The starting design was an antibody Fv that sat on its target, an ArsR family transcriptional regulator, mainly through its light chain (LC), with little help from the heavy chain (HC). The structures and binding effects described here were inferred by computation, not observed.

Target sequence: MHRKIPLDNQKLFEKIGELSNISKFRIIELTQNKEISITLLAKKANLAFNKCSNYCSELENLNLVMKEKKGKNVFVKSKVNLGKLSSVLNTLSTRL

Starting design: VH: EVQLVESGGGLVQPGGSLRLSCAASGFTFSKYNMHWVRQAPGKGLEWVGLISPRTGKTIYDPKFQDRATISADNSKNTAYLQMNSLRAEDTAVYYCARDSPNLGLYWGQGTLVTVSS VL: DIQMTQSPSSLSASVGDRVTITCRASRDIHSALNWYQQKPGKAPKVLIYYADSLAEGVPSRFSGSGSGTDYTLTISSLQPEDFATYYCLQNLFLFKTFGQGTKVEIK

Numbering is sequential along each chain, and residues without an HC or LC label belong to the target. In CDR-L3, LC Leu92, LC Phe93 and LC Phe95 together covered Ile22 and Phe25, while LC Leu94 lay against Gly17. From CDR-L1, LC Arg27 and LC His30 both touched Phe25 and engaged Glu29, through a salt bridge and a hydrogen bond respectively, with LC Asp28 close to the same carboxylate. LC Tyr50 rested on Ser86, and HC Lys57 hydrogen-bonded to the backbone of Glu18. Each round edited the best design so far, the parent sequence, and was compared with it.

The first round put valine in place of HC Pro101, glycine in place of LC Arg27, tryptophan in place of LC Tyr49 and valine in place of LC Leu94. The variant was expected to fall far short of the parent sequence in binding, and it could not be placed reliably on the target. Glycine gave up both the Phe25 contact and the Glu29 salt bridge, though four simultaneous edits left the cause open.

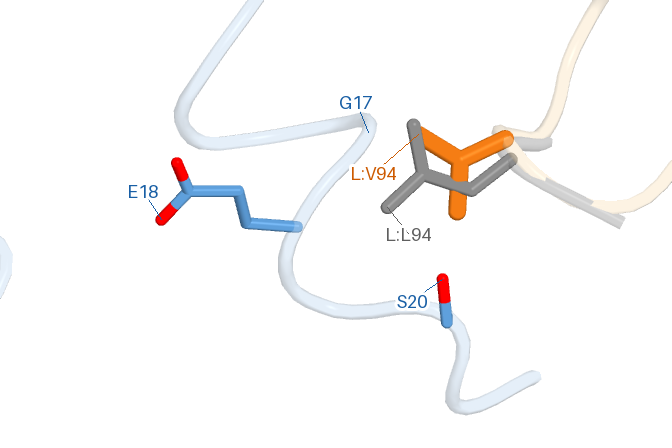
Valine in place of LC Leu94, overlaid on the parent pose near Gly17, Glu18 and Ser20, with the old side chain gray, the new one orange and target residues blue. Here and below, any dashes link polar atoms that lie close in one sampled model; the text goes by what most predictions agree on, which may be fewer bonds.

Round two introduced leucine in place of HC Ile59, threonine in place of LC Arg27, leucine in place of LC Phe93 and lysine in place of LC Leu94. It performed far worse in prediction, with no dependable pose. Two side chains that had covered Phe25 became smaller at once, which may have exposed that ring.

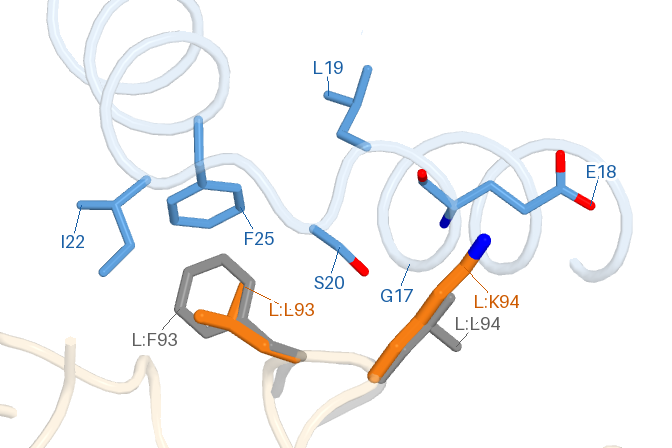
LC Lys94 and LC Leu93 overlaid on the parent pose near Gly17, Ile22 and Phe25.

Next came threonine in place of both LC His30 and LC Tyr49, leucine in place of LC Phe93 and asparagine in place of LC Leu94. The short version was likely much worse binding. The pose was uncertain, but threonine was probably too short to reproduce the histidine's reach to Phe25 and Glu29.

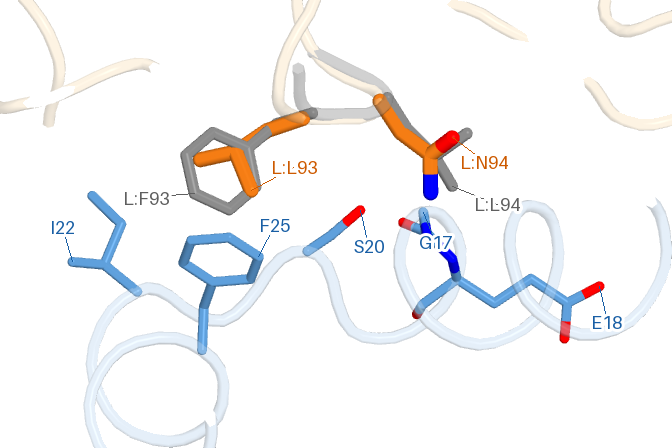
LC Asn94 and LC Leu93 overlaid on the parent pose near Gly17, Ile22 and Phe25.

Round four used asparagine in place of LC Tyr50, methionine in place of LC Leu92, tryptophan in place of LC Leu94 and glutamate in place of LC Phe95. The set was predicted to reduce affinity sharply, and no clear arrangement emerged. Among several possible causes, a carboxylate was a poor substitute for the ring that had lain against hydrophobic Ile22.

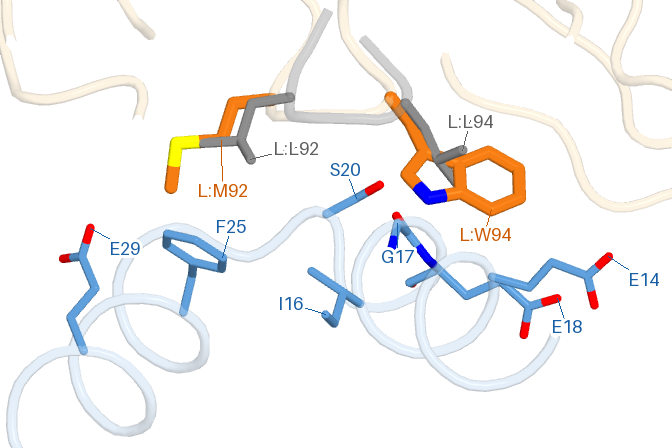
LC Trp94 and LC Met92 overlaid on the parent pose near Gly17, Glu18 and Phe25.

Round five made a single edit, glycine in place of LC Tyr50. As modelled, it made the antibody bind worse and left its position in doubt. The ring had rested on Ser86, and glycine offered no side chain, so the lost surface or a looser CDR-L2 could have been responsible.

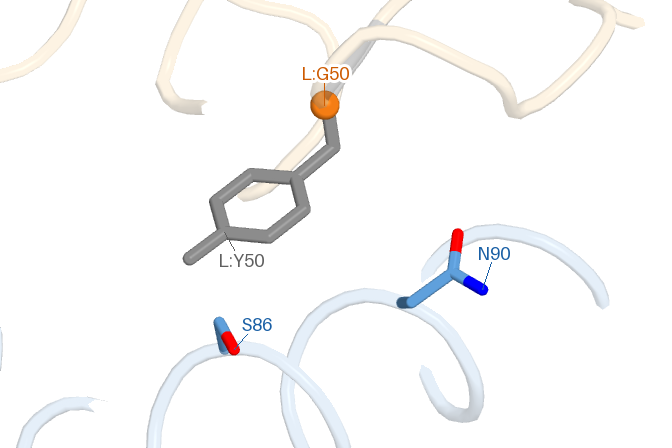
LC Gly50 overlaid on the parent pose near Ser86 and Asn90.

Round six combined histidine in place of LC Tyr50, isoleucine in place of LC Leu92, asparagine in place of LC Phe93 and lysine in place of LC Leu94. These edits were predicted to weaken binding greatly, without a trustworthy pose. A small polar amide seemed ill suited to covering Ile22 and Phe25 as the phenylalanine had.

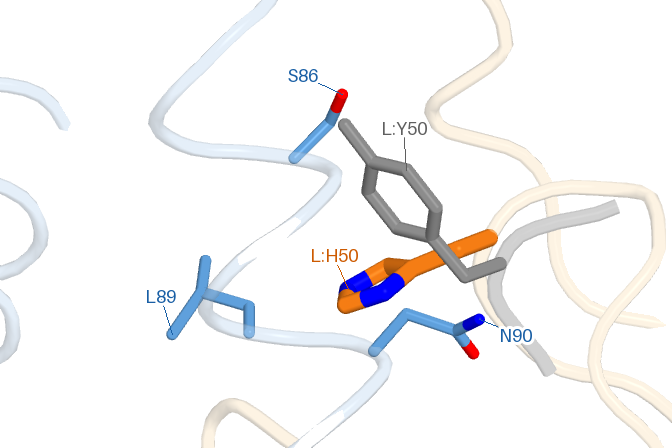
LC His50 overlaid on the parent pose near Ser86, Leu89 and Asn90.

Given valine in place of HC Ile59, threonine in place of HC Asn102, asparagine in place of LC Tyr50 and leucine in place of LC Phe95, the seventh variant was expected to fall short of the parent sequence. Its placement was unresolved. The HC residues had only grazed Ser20 and Asn90, so the rings removed from Ser86 and Ile22 were the likelier losses.

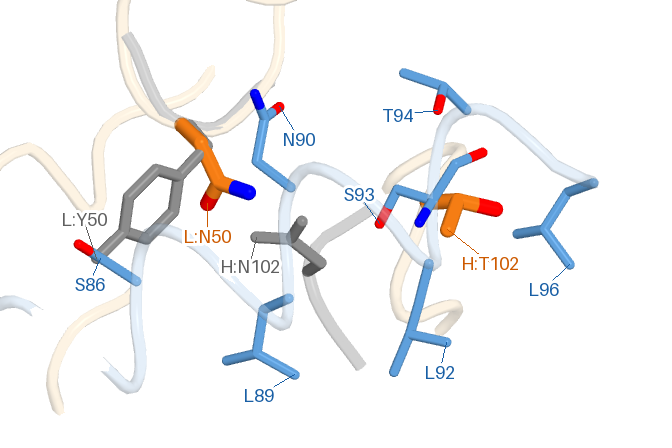
LC Asn50 and HC Thr102 overlaid on the parent pose near Ser86, Asn90 and Ser93.

Round eight placed lysine at HC Arg54, histidine at both HC Asn102 and LC Tyr49, and phenylalanine at LC Leu94. It performed worse in the calculations and found no settled pose. Only the leucine had made a substantial contact, with Gly17, and that did little to explain the result.

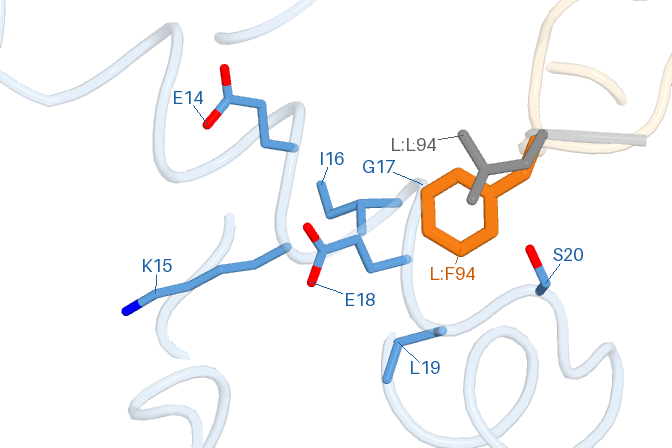
LC Phe94 overlaid on the parent pose near Gly17, Glu18 and Leu19.

Round nine tested asparagine in place of LC Tyr49 alone. Worse binding was the likely outcome, and the pose became uncertain. This framework tyrosine had no persistent target contact, so the contacts gave no explanation; it may have supported the neighbouring loops.

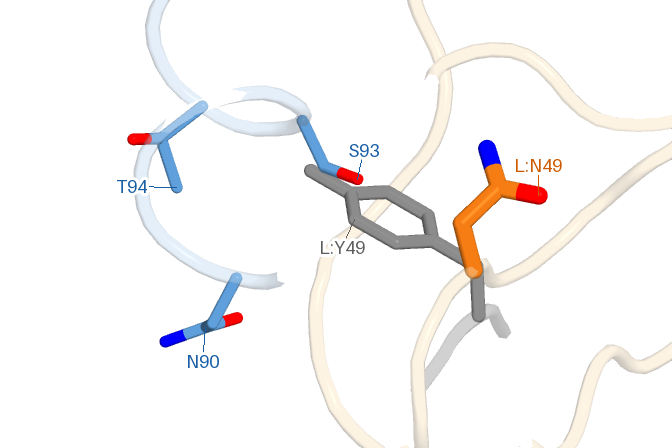
LC Asn49 with Asn90, Ser93 and Thr94.

Round ten brought tyrosine in place of HC Pro101, threonine in place of HC Asn102, alanine in place of HC Leu103 and aspartate in place of LC Tyr49. Computed affinity dropped steeply, with no reliable placement. These residues had at most brushed Ser93 and Asn90, which suggested a change in loop shape or support more than a lost contact.

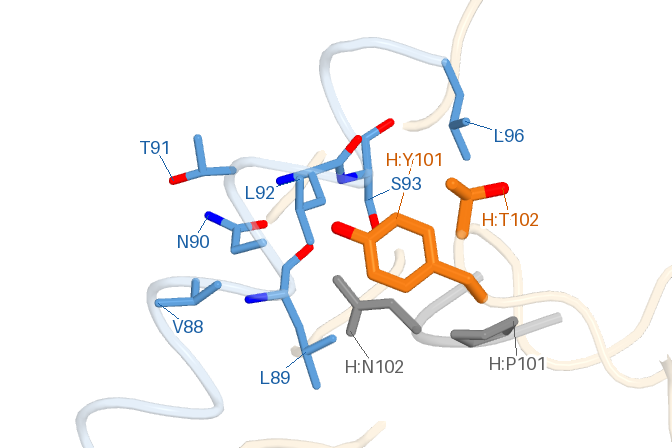
HC Tyr101 and HC Thr102 overlaid on the parent pose near Asn90, Leu92 and Ser93.

Round eleven had serine in place of HC Arg54, glutamine in place of HC Leu103, tyrosine in place of LC His30 and arginine in place of LC Phe95. The antibody was modelled to bind worse, in no well-defined orientation. Putting a charge where a ring had met Ile22 was one plausible cost, and altering the histidine at Phe25 and Glu29 was another.

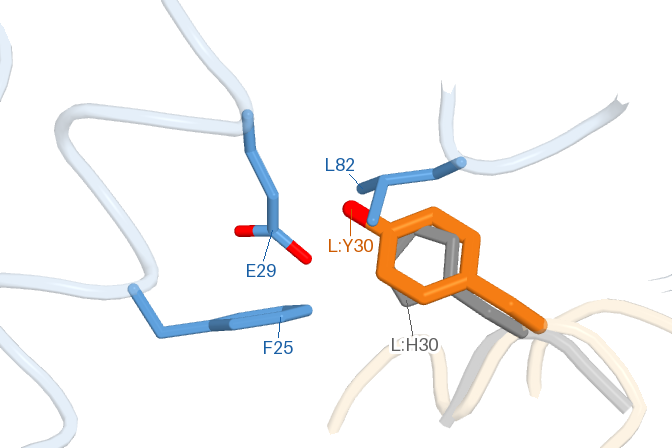
LC Tyr30 overlaid on the parent pose near Phe25, Glu29 and Leu82.

In round twelve, glutamate in place of HC Pro101 was predicted to weaken binding greatly on its own. The complex could not be modelled with confidence. Proline's glancing contact with Ser93 hardly accounted for this, and the position may simply have tolerated negative charge poorly.

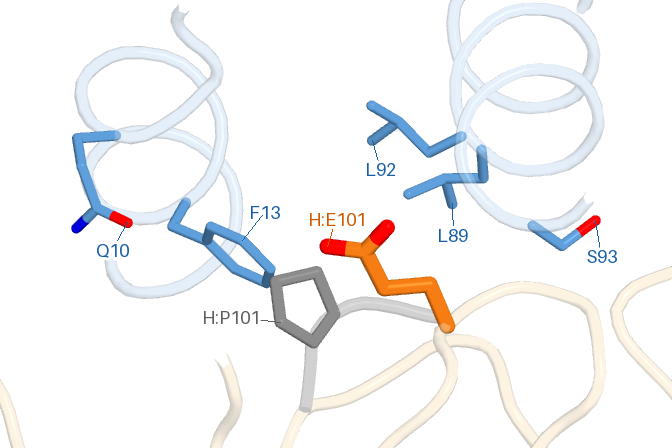
HC Glu101 with Phe13, Leu92 and Ser93.

Round thirteen put arginine in place of both HC Pro101 and HC Leu103, asparagine in place of LC Asp28 and isoleucine in place of LC Leu54. The variant was expected to surpass the parent sequence, and all four edits were carried forward. HC Arg101 lay against Phe13 and hydrogen-bonded to its backbone, while HC Arg103 bonded to the backbone of Ser93. Arginine suits such sites because it carries hydrogen-bond donors on a long aliphatic stem. LC Asn28 removed a like charge from beside Glu29, and LC Ile54 stayed clear of the target.

The pose also shifted. LC Tyr50 moved from Ser86 to Phe13, LC Ile2 and LC Arg27 reached Ile22, and LC His30 no longer lay against Glu29. No single edit could be credited.

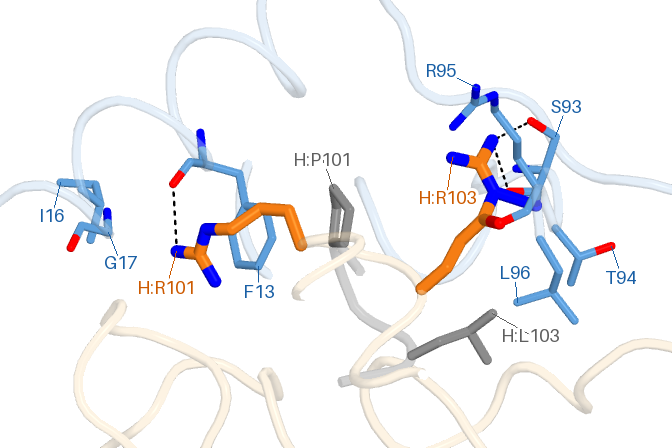
HC Arg101 and HC Arg103 with Phe13, Gly17 and Ser93.

Round fourteen tried glutamate in place of HC Arg101, glycine in place of HC Arg103, tyrosine in place of LC Asn91 and threonine in place of LC Phe95. It performed far worse than the new parent sequence in prediction and lacked a convincing pose. Neither HC replacement could donate arginine's side-chain hydrogen bonds, and threonine offered Ile22 much less surface.

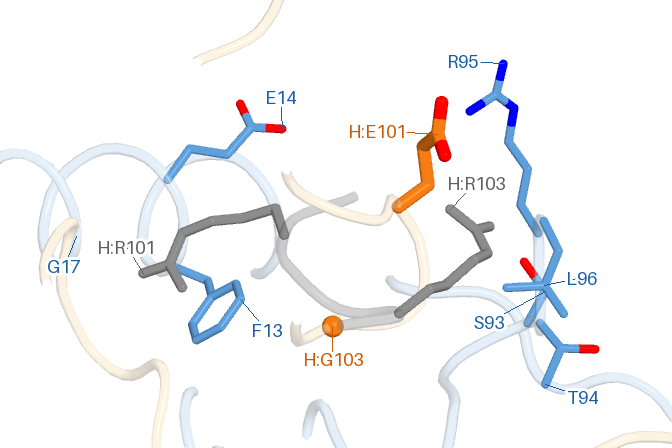
HC Glu101 and HC Gly103 overlaid on the parent pose near Phe13, Glu14 and Ser93.

Round fifteen put tyrosine in place of LC Arg27, LC Leu94 and LC Phe95, with leucine in place of LC Tyr49. The upshot was likely better binding, and this became the parent sequence. LC Arg27 had paired with Glu29 but sat near the like charge of Arg26. Tyrosine there touched Ile22, Phe25, Arg26 and Glu29 and hydrogen-bonded to the glutamate, plausibly keeping a polar link without the repulsion.

LC Tyr94 retained the leucine's contacts with Gly17 and Glu18, including a backbone-to-backbone hydrogen bond to Gly17. LC Tyr95 traded Ile22 for the more polar Ser20 and Asn21, and LC Leu49 reached Leu96. Elsewhere, LC Asp1 and LC Ser53 bonded to the backbones of Ile22 and Ser93 respectively, and LC Tyr50 touched Ser93.

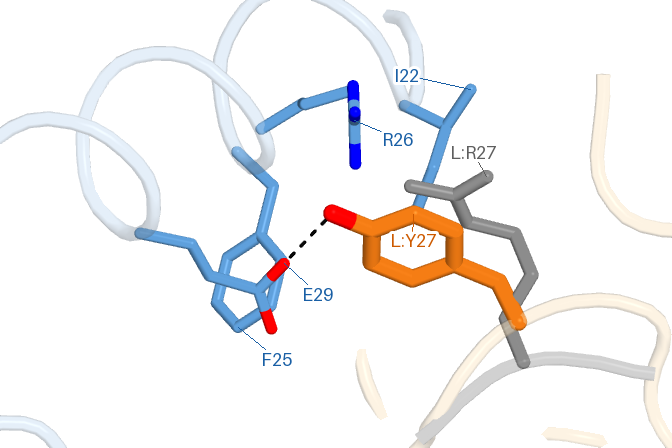
LC Tyr27 with Ile22, Phe25, Arg26 and Glu29.

Round sixteen restored tyrosine in place of LC Leu49. The edit was predicted to enhance affinity and was kept. Position 49 lost its Leu96 contact and LC Tyr50 left Ser93, but HC Lys57 gained a salt bridge to Glu18 and LC Ala32 met Phe13. The tyrosine therefore seemed to act indirectly, and the previous round's gain evidently came from the other three edits.

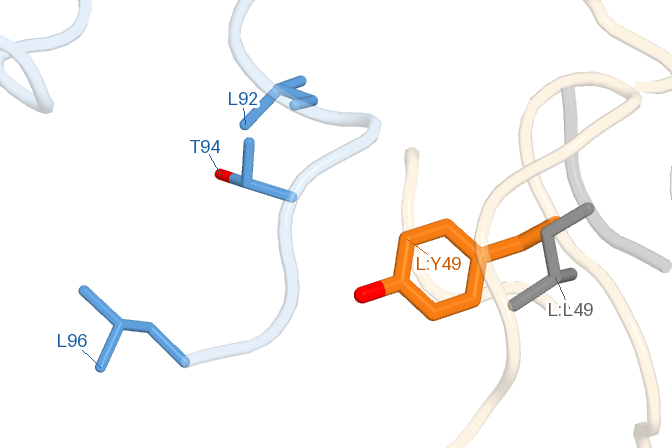
LC Tyr49 with Leu92, Thr94 and Leu96.

Round seventeen introduced proline in place of HC Arg101, asparagine in place of LC Tyr27, alanine in place of LC Ser53 and aspartate in place of LC Asn91. The modelled antibody bound far worse and had no assured placement. It gave up both the arginine at Phe13 and the ring spanning Ile22, Phe25 and Glu29, probably weakening two separate parts of the interface.

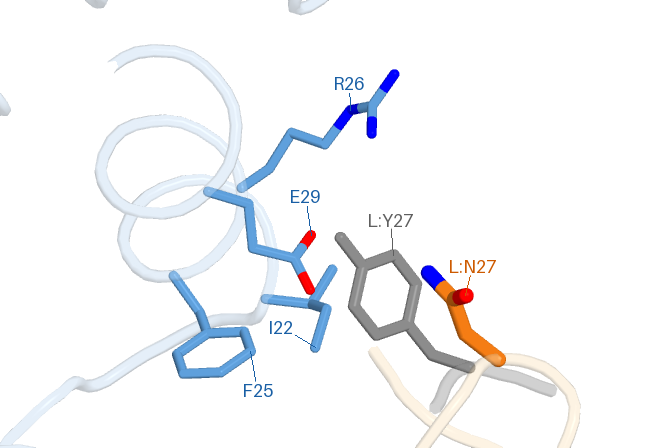
LC Asn27 overlaid on the parent pose near Ile22, Phe25 and Glu29.

Round eighteen used phenylalanine in place of HC Arg101, threonine in place of HC Arg103, tyrosine in place of LC His30 and leucine in place of LC Asn91. These edits were predicted to weaken binding greatly, and the pose shifted. LC Tyr30 kept Phe25 and Leu85, added Leu82 and hydrogen-bonded to Glu29. HC Thr103 reached Leu96 where the arginine had by then lost steady contact, and CDR-L3 gained contacts with Ser20 and Asn21. However, HC Phe101 left Phe13 for Gln10, LC Leu91 and LC Ala32 no longer touched Phe13, and LC Asp1 released Ile22. The new contacts apparently could not make up for those losses.

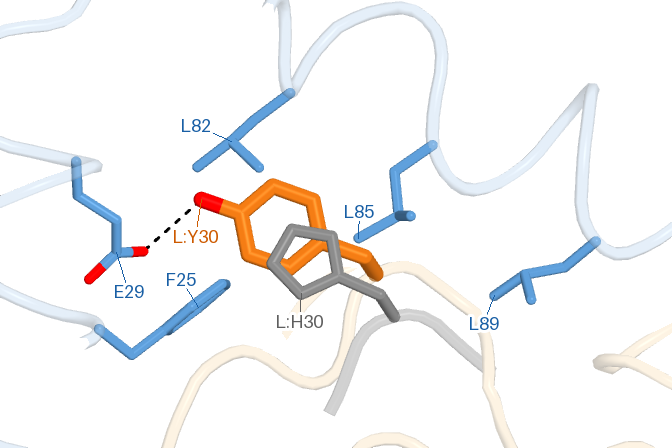
LC Tyr30 with Phe25, Glu29, Leu82 and Leu85.

The best design was the one from round sixteen, predicted to bind far better than the start, with moderate confidence in its interface. It carried HC Arg101, HC Arg103, LC Tyr27, LC Asn28, LC Ile54, LC Tyr94 and LC Tyr95.

Final design: VH: EVQLVESGGGLVQPGGSLRLSCAASGFTFSKYNMHWVRQAPGKGLEWVGLISPRTGKTIYDPKFQDRATISADNSKNTAYLQMNSLRAEDTAVYYCARDSRNRGLYWGQGTLVTVSS VL: DIQMTQSPSSLSASVGDRVTITCRASYNIHSALNWYQQKPGKAPKVLIYYADSIAEGVPSRFSGSGSGTDYTLTISSLQPEDFATYYCLQNLFYYKTFGQGTKVEIK

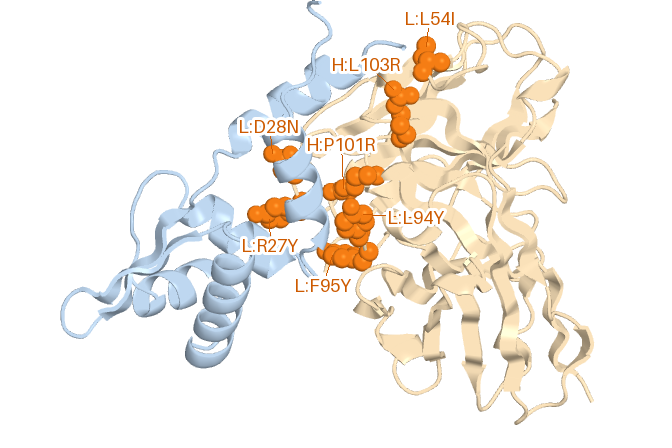
The final complex, with the target pale blue, the binder pale orange and side chains that differ from the start as orange spheres.

Overall, the predictions favored covering the target's hydrophobic surface with rings and aliphatic side chains. LC Leu92 and LC Phe93 together covered Ile16, Leu19, Ile22 and Phe25, LC His30 met Phe25 and Leu85, and LC Tyr50 spanned Phe13, Leu89 and Leu92. Around that core, they favored residues able to both pack and hydrogen-bond: arginine at HC 101 for Phe13, a neutral tyrosine at LC 27 beside Arg26 and Glu29, and tyrosines at LC 94 and 95 along Gly17 to Asn21. HC Lys57 supplied a positive partner for Glu18, and tyrosine was preferred at LC 49 despite making no steady contact.

Single edits argued against glutamate at HC 101, glycine at LC 50, and asparagine or leucine at LC 49. Grouped edits suggested, less firmly, avoiding smaller or charged replacements for the rings at LC 93 and 95, and any change that pulled the binder away from Phe13.